The target is a bacterial SET domain-containing protein.

Target sequence: MPRSESAARVSARMTPPTDKTAKFRRGRTRAGLGLFATVPFARGSRVIEYTGEFITPDEADRRGGRYLFQVDERRVIDAKGRENLARYINHACRPNCEARQVGRRIFIFARRAIAPGEELTYHYGKVYFRAFIAPHGCRCASCMPPVIPPRPATRPPPPPPPVPRAAGNGRPAATPRGGRTR

Starting minibinder sequence: QFFNDNYFNIFQSKSMKFFAVAHYLRDAAMASPDLSPEEKAKVEKIYQKILKDLTKRYPHQKYK

All structures and binding effects here are predictions, drawn from computer-generated interfaces rather than measurements.

Round 1 tests A20M, and the modelled interaction gets weaker. A20, in the binder's first helix, rests against target R130 and A131. The mutant cannot be placed reliably on the target, so any explanation is an inference, but methionine may be too long for a space that suits a methyl group.

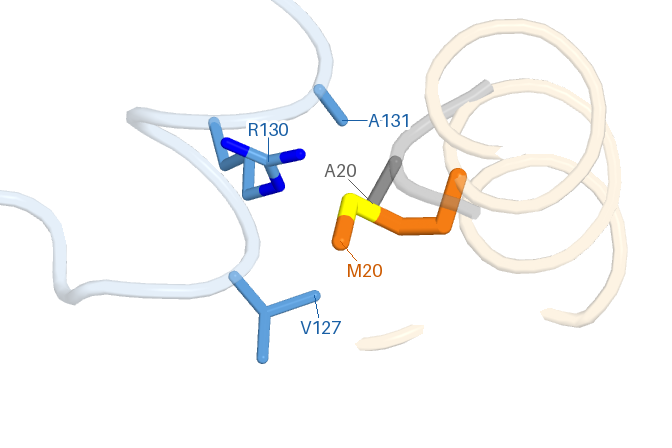
A20M near target V127, R130 and A131, with the old side chain gray, the new one orange and target residues blue. Here and below, any dashes link polar atoms that lie close in one sampled model; the discussion ignores those that don't recur across predictions.

In round 2, Q12L is predicted to impair binding. The binder's loop residue Q12 lies against target V127, seemingly a natural partner for leucine. Yet the mutant has no dependable pose, and the original contact does not explain the loss.

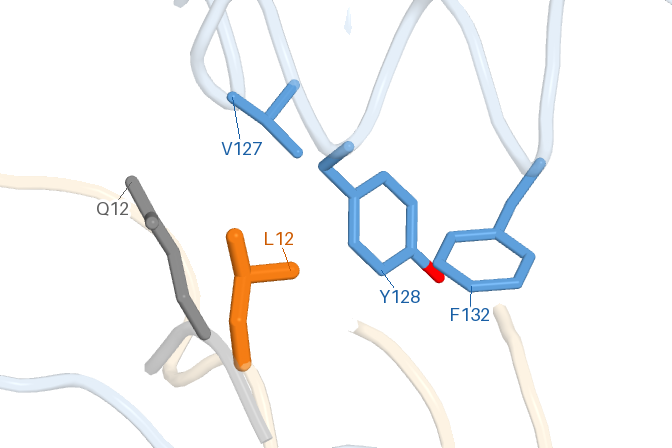
Q12L with target V127, Y128 and F132.

Round 3 brings Q61L, which is predicted to be strongly deleterious. Q61, in the binder's C-terminal loop, hydrogen-bonds to the backbone of target D61. Leucine's side chain cannot do this and may suit the polar surroundings poorly, though the mutant's placement is too uncertain to tell.

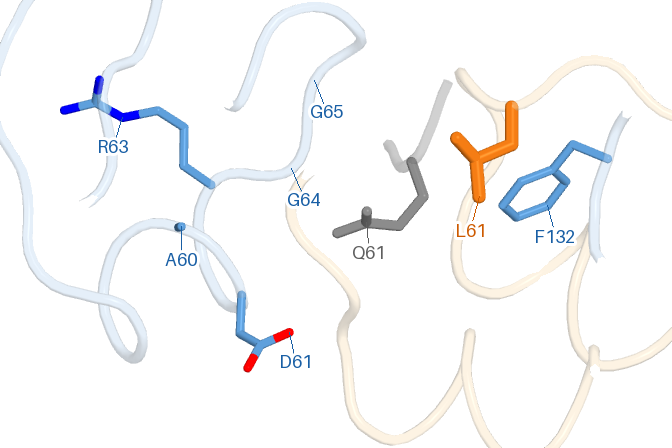
Q61L, overlaid on the earlier design's pose, near target D61, G64 and G65.

With Q12F/H23A in round 4, the modelled interaction weakens. Phenylalanine puts a ring where binder Q12 meets target V127. Alanine removes the first helix's H23 side chain, which touches target A131 and P135 and hydrogen-bonds to the A131 backbone. No reliable pose emerges, and either mutation could be responsible.

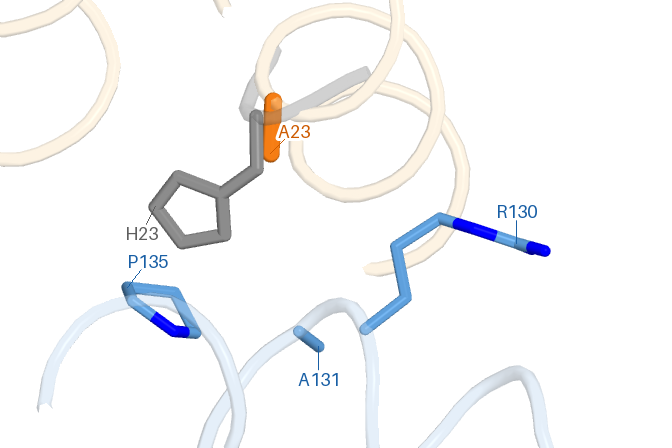
H23A, overlaid on the earlier design's pose, with target R130, A131 and P135.

F11H, in round 5, is predicted to be deleterious. The binder's loop residue F11 nestles among target P57, A60, D61, L68, Q70 and V76, while its backbone hydrogen-bonds to that of L68. The mutant's pose is uncertain, but a smaller, more polar ring probably fills this largely hydrophobic pocket less well.

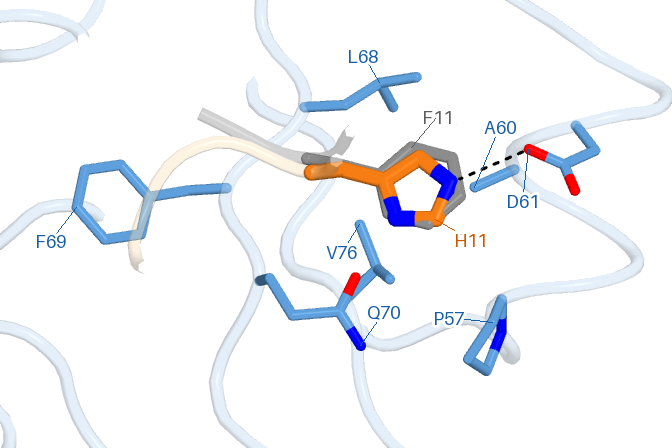
F11H among target P57, A60, D61, L68, Q70 and V76.

Round 6 combines A20N/K64R and is predicted to impair binding. Asparagine enlarges the binder's small contact with target R130 and A131. Arginine keeps the charge but alters the shape of the binder's terminal K64, which lies against target Y67 and Y124 and hydrogen-bonds to Y124, Y128 and the backbones of R87 and I89. Without a trustworthy pose the effects cannot be separated, though crowding at position 20 would fit round 1.

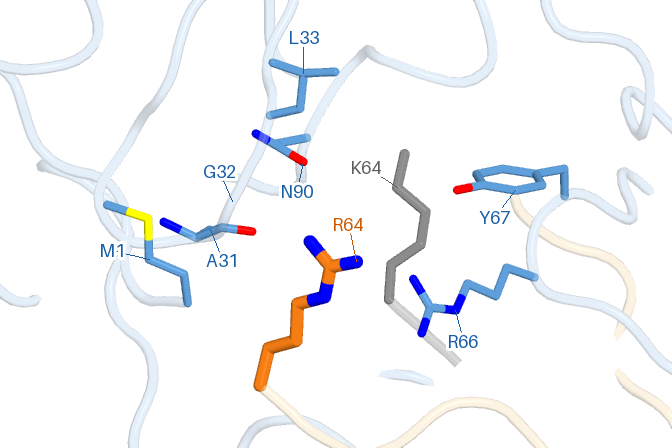
K64R, overlaid on the earlier design's pose, near target R66, Y67 and N90.

Round 7 tries F8L/Q61N, which is predicted to be neutral, so the starting design remains the incumbent. In the binder's N-terminal loop, F8 contacts target F69, V71, Q101 and I106. In a shifted pose, leucine keeps Q101 and I106 and adds R100, while binder N61 finds no lasting partner. Unless the mutations offset each other, neither the ring at position 8 nor the hydrogen bond from position 61 is essential.

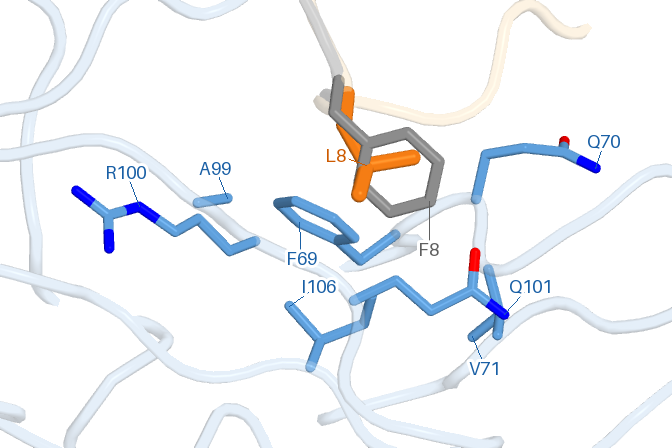
F8L with target F69, V71, R100, Q101 and I106.

The modelled interaction gets much weaker with K14Y in round 8. K14, in the binder's first helix, lies against target D61 and hydrogen-bonds to it through its own backbone. Tyrosine gives no convincing pose; a bulky, uncharged ring plausibly suits this acidic neighbor less than a flexible, positive lysine.

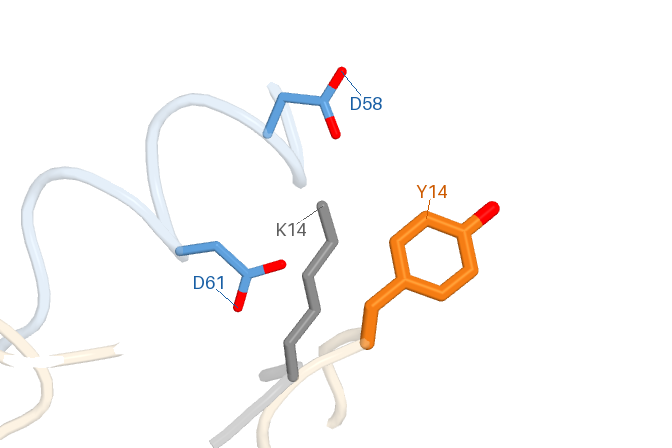
K14Y beside target D58 and D61.

Round 9 introduces F8P, which is predicted to improve binding and becomes the incumbent. Proline keeps target F69 and I106, trading V71 and Q101 for R100. The binder's neighboring Y7 moves from target H123 and G125 to Q70, D72 and E73. Because proline restricts backbone rotation, it may hold the loop in a helpful shape while still offering a compact hydrophobic surface.

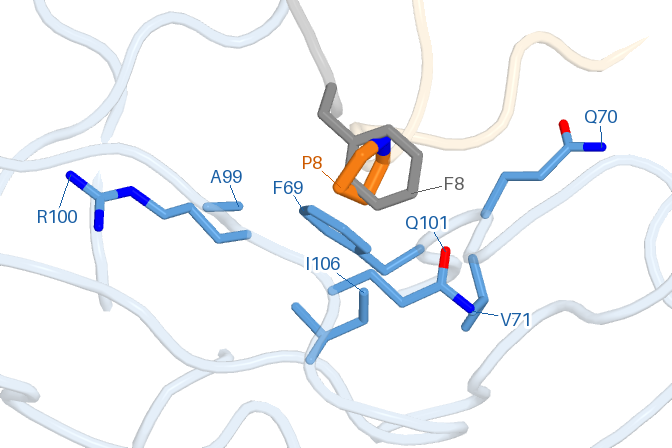
F8P with target F69, V71, R100, Q101 and I106.

Adding Q12L/K14Y to the new incumbent in round 10 is predicted to be strongly deleterious. The pose moves: binder L12 reaches target Y128 as well as V127, but binder Y14 only grazes target D61. Binder D5 also loses target G125 and K126, including a hydrogen bond. Each mutation was unfavorable alone, and neither pairing them nor including P8 rescues them.

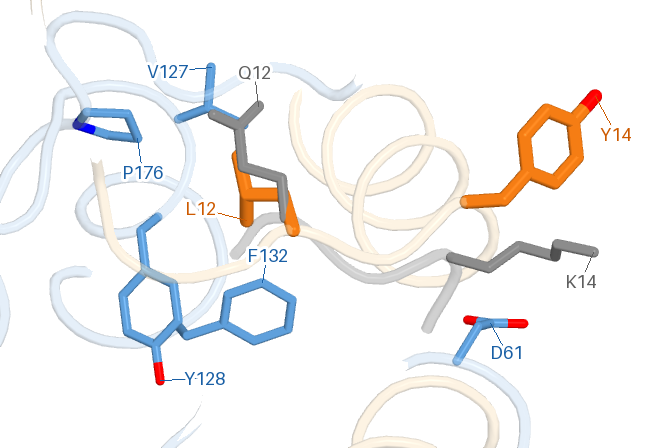
Q12L/K14Y with target D61, V127, Y128 and F132.

Round 11 tests N9T/Q12M, and the modelled interaction gets weaker. In the binder's loop, T9 retains the backbone hydrogen bond with target Q70 but loses asparagine's contact with Y124 and its hydrogen bond to the H123 backbone. Binder M12 spreads across target V127, Y128 and F132, while binder D5 again lets go of G125 and K126. Neither mutation is isolated, but extra hydrophobic contact evidently does not guarantee a predicted gain.

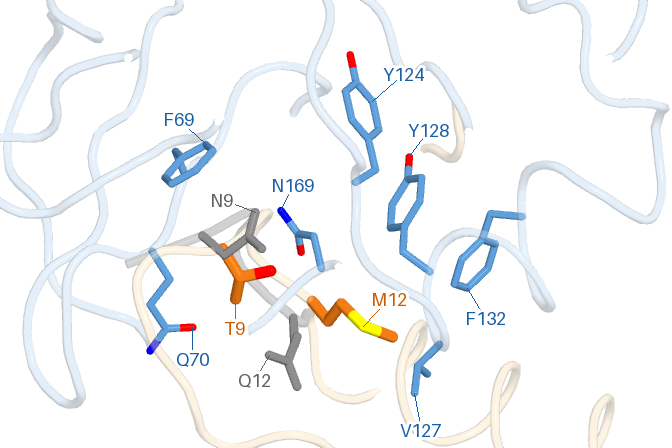
N9T/Q12M with target Q70, Y124, V127, Y128 and F132.

Q61K, in round 12, leaves the modelled interaction essentially unchanged and is not kept. In the incumbent, binder Q61 only brushes target G64 and G65. Lysine makes no persistent contact, although the binder's adjacent K62 gains a backbone hydrogen bond to target R66. With rounds 3 and 7, this suggests that position 61 accepts polar residues more readily than leucine.

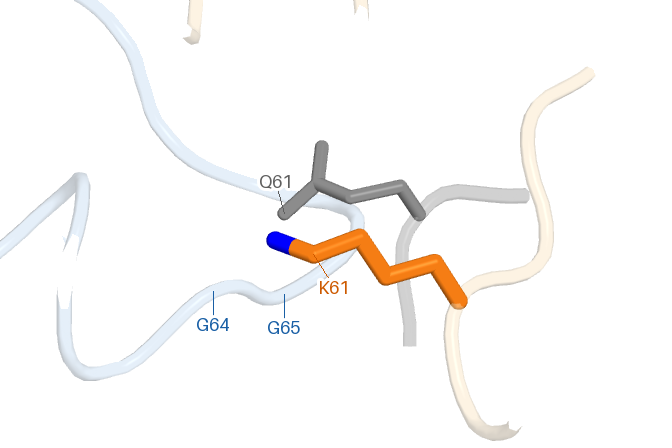
Q61K near target G64 and G65.

In round 13, H23L/R26Y is predicted to improve binding greatly, and both mutations join P8 in the incumbent. Both lie in the binder's first helix. H23 contacted target A131 and P135 and hydrogen-bonded to the A131 backbone; L23 instead lies against K126 and R130, whose long aliphatic stems can accommodate leucine. Binder R26 had no stable partner, and Y26 only skims target R130.

The pose shifts, and binder P8, I10 and F19 gain target Q101, F69 and V127, respectively, while binder D5 loses G125 and K126. In this pose, binder D27 forms salt bridges with target K126 and R130. Better helix packing and removing a positive charge near these basic residues may both help, but neither mutation is tested alone.

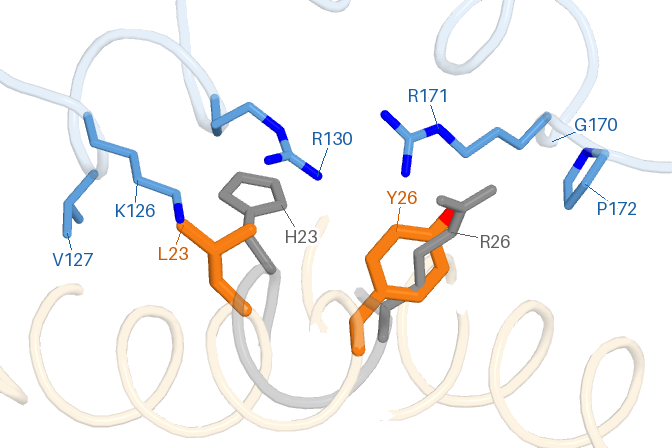
H23L/R26Y, with the old binder overlaid on the new pose, near target K126, V127 and R130.

Round 14 applies P8F/K64R, and the modelled interaction gets far weaker. Binder P8 sits against target F69, R100, Q101 and I106, whereas phenylalanine, in an altered pose, merely brushes V127. Binder Y7 loses target Q70, D72 and E73. Binder K64 has no steady partner in the incumbent, and arginine makes only glancing contact with target A31, N90, Y124 and Y128.

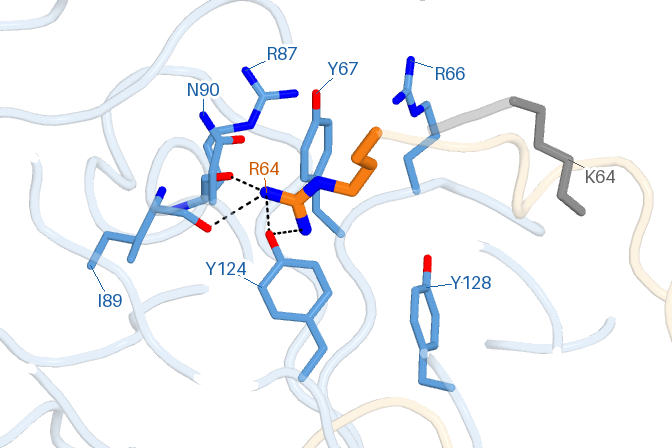
K64R, with the old binder overlaid on the new pose, near target N90, Y124 and Y128.

P8F alone, in round 15, is predicted to impair binding severely. The pose changes, binder F8 holds no consistent contact, and binder Y7 leaves target Q70, D72 and E73 for K126. The reversion is thus enough for a large loss without K64R, supporting the idea that proline organizes this loop.

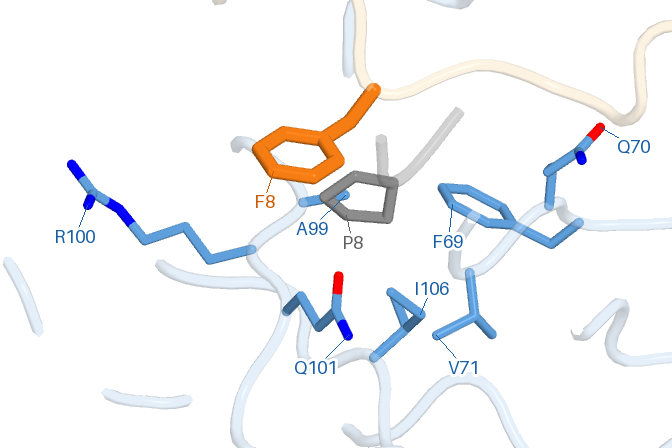
P8F with target F69, R100, Q101 and I106.

The best design overall is F8P/H23L/R26Y from round 13, predicted to bind far better than the start.

Final sequence: QFFNDNYPNIFQSKSMKFFAVALYLYDAAMASPDLSPEEKAKVEKIYQKILKDLTKRYPHQKYK

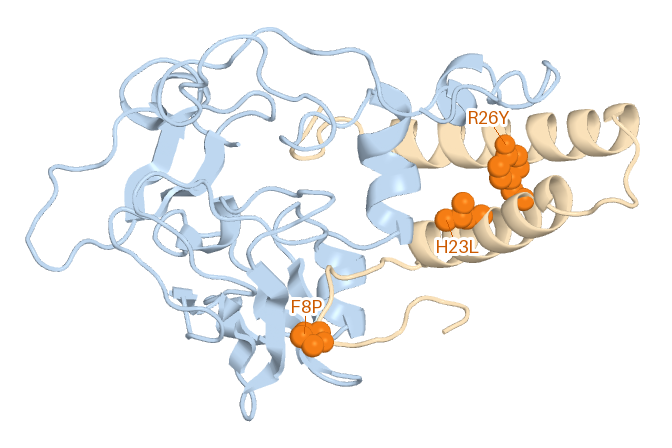
The final complex, with the target pale blue, the binder pale orange and side chains that differ from the start as orange spheres.

For this target, the predictions favor a binder loop with proline at position 8 against target F69, R100, Q101 and I106, and phenylalanine at 11 in the pocket around target L68 and V76. Binder Y7 lies along target residues 70 to 73, and the backbones of binder N9 and F11 pair with target Q70 and L68.

In the first helix, they favor lysine at 14 beside target D61, a small residue at 20, and L23 together with Y26 near target K126 and R130, where binder D27 supplies the opposite charge. Position 61 appears best kept polar. Binder M16, L54, T55 and Y58 gather around target F132, although these positions are untested.

The predictions argue against histidine at binder position 11, tyrosine at 14, larger residues at 20, leucine at 61 and restoring phenylalanine at 8. Position 12 is best left as glutamine, since every variant with a hydrophobic replacement there is predicted to bind more weakly.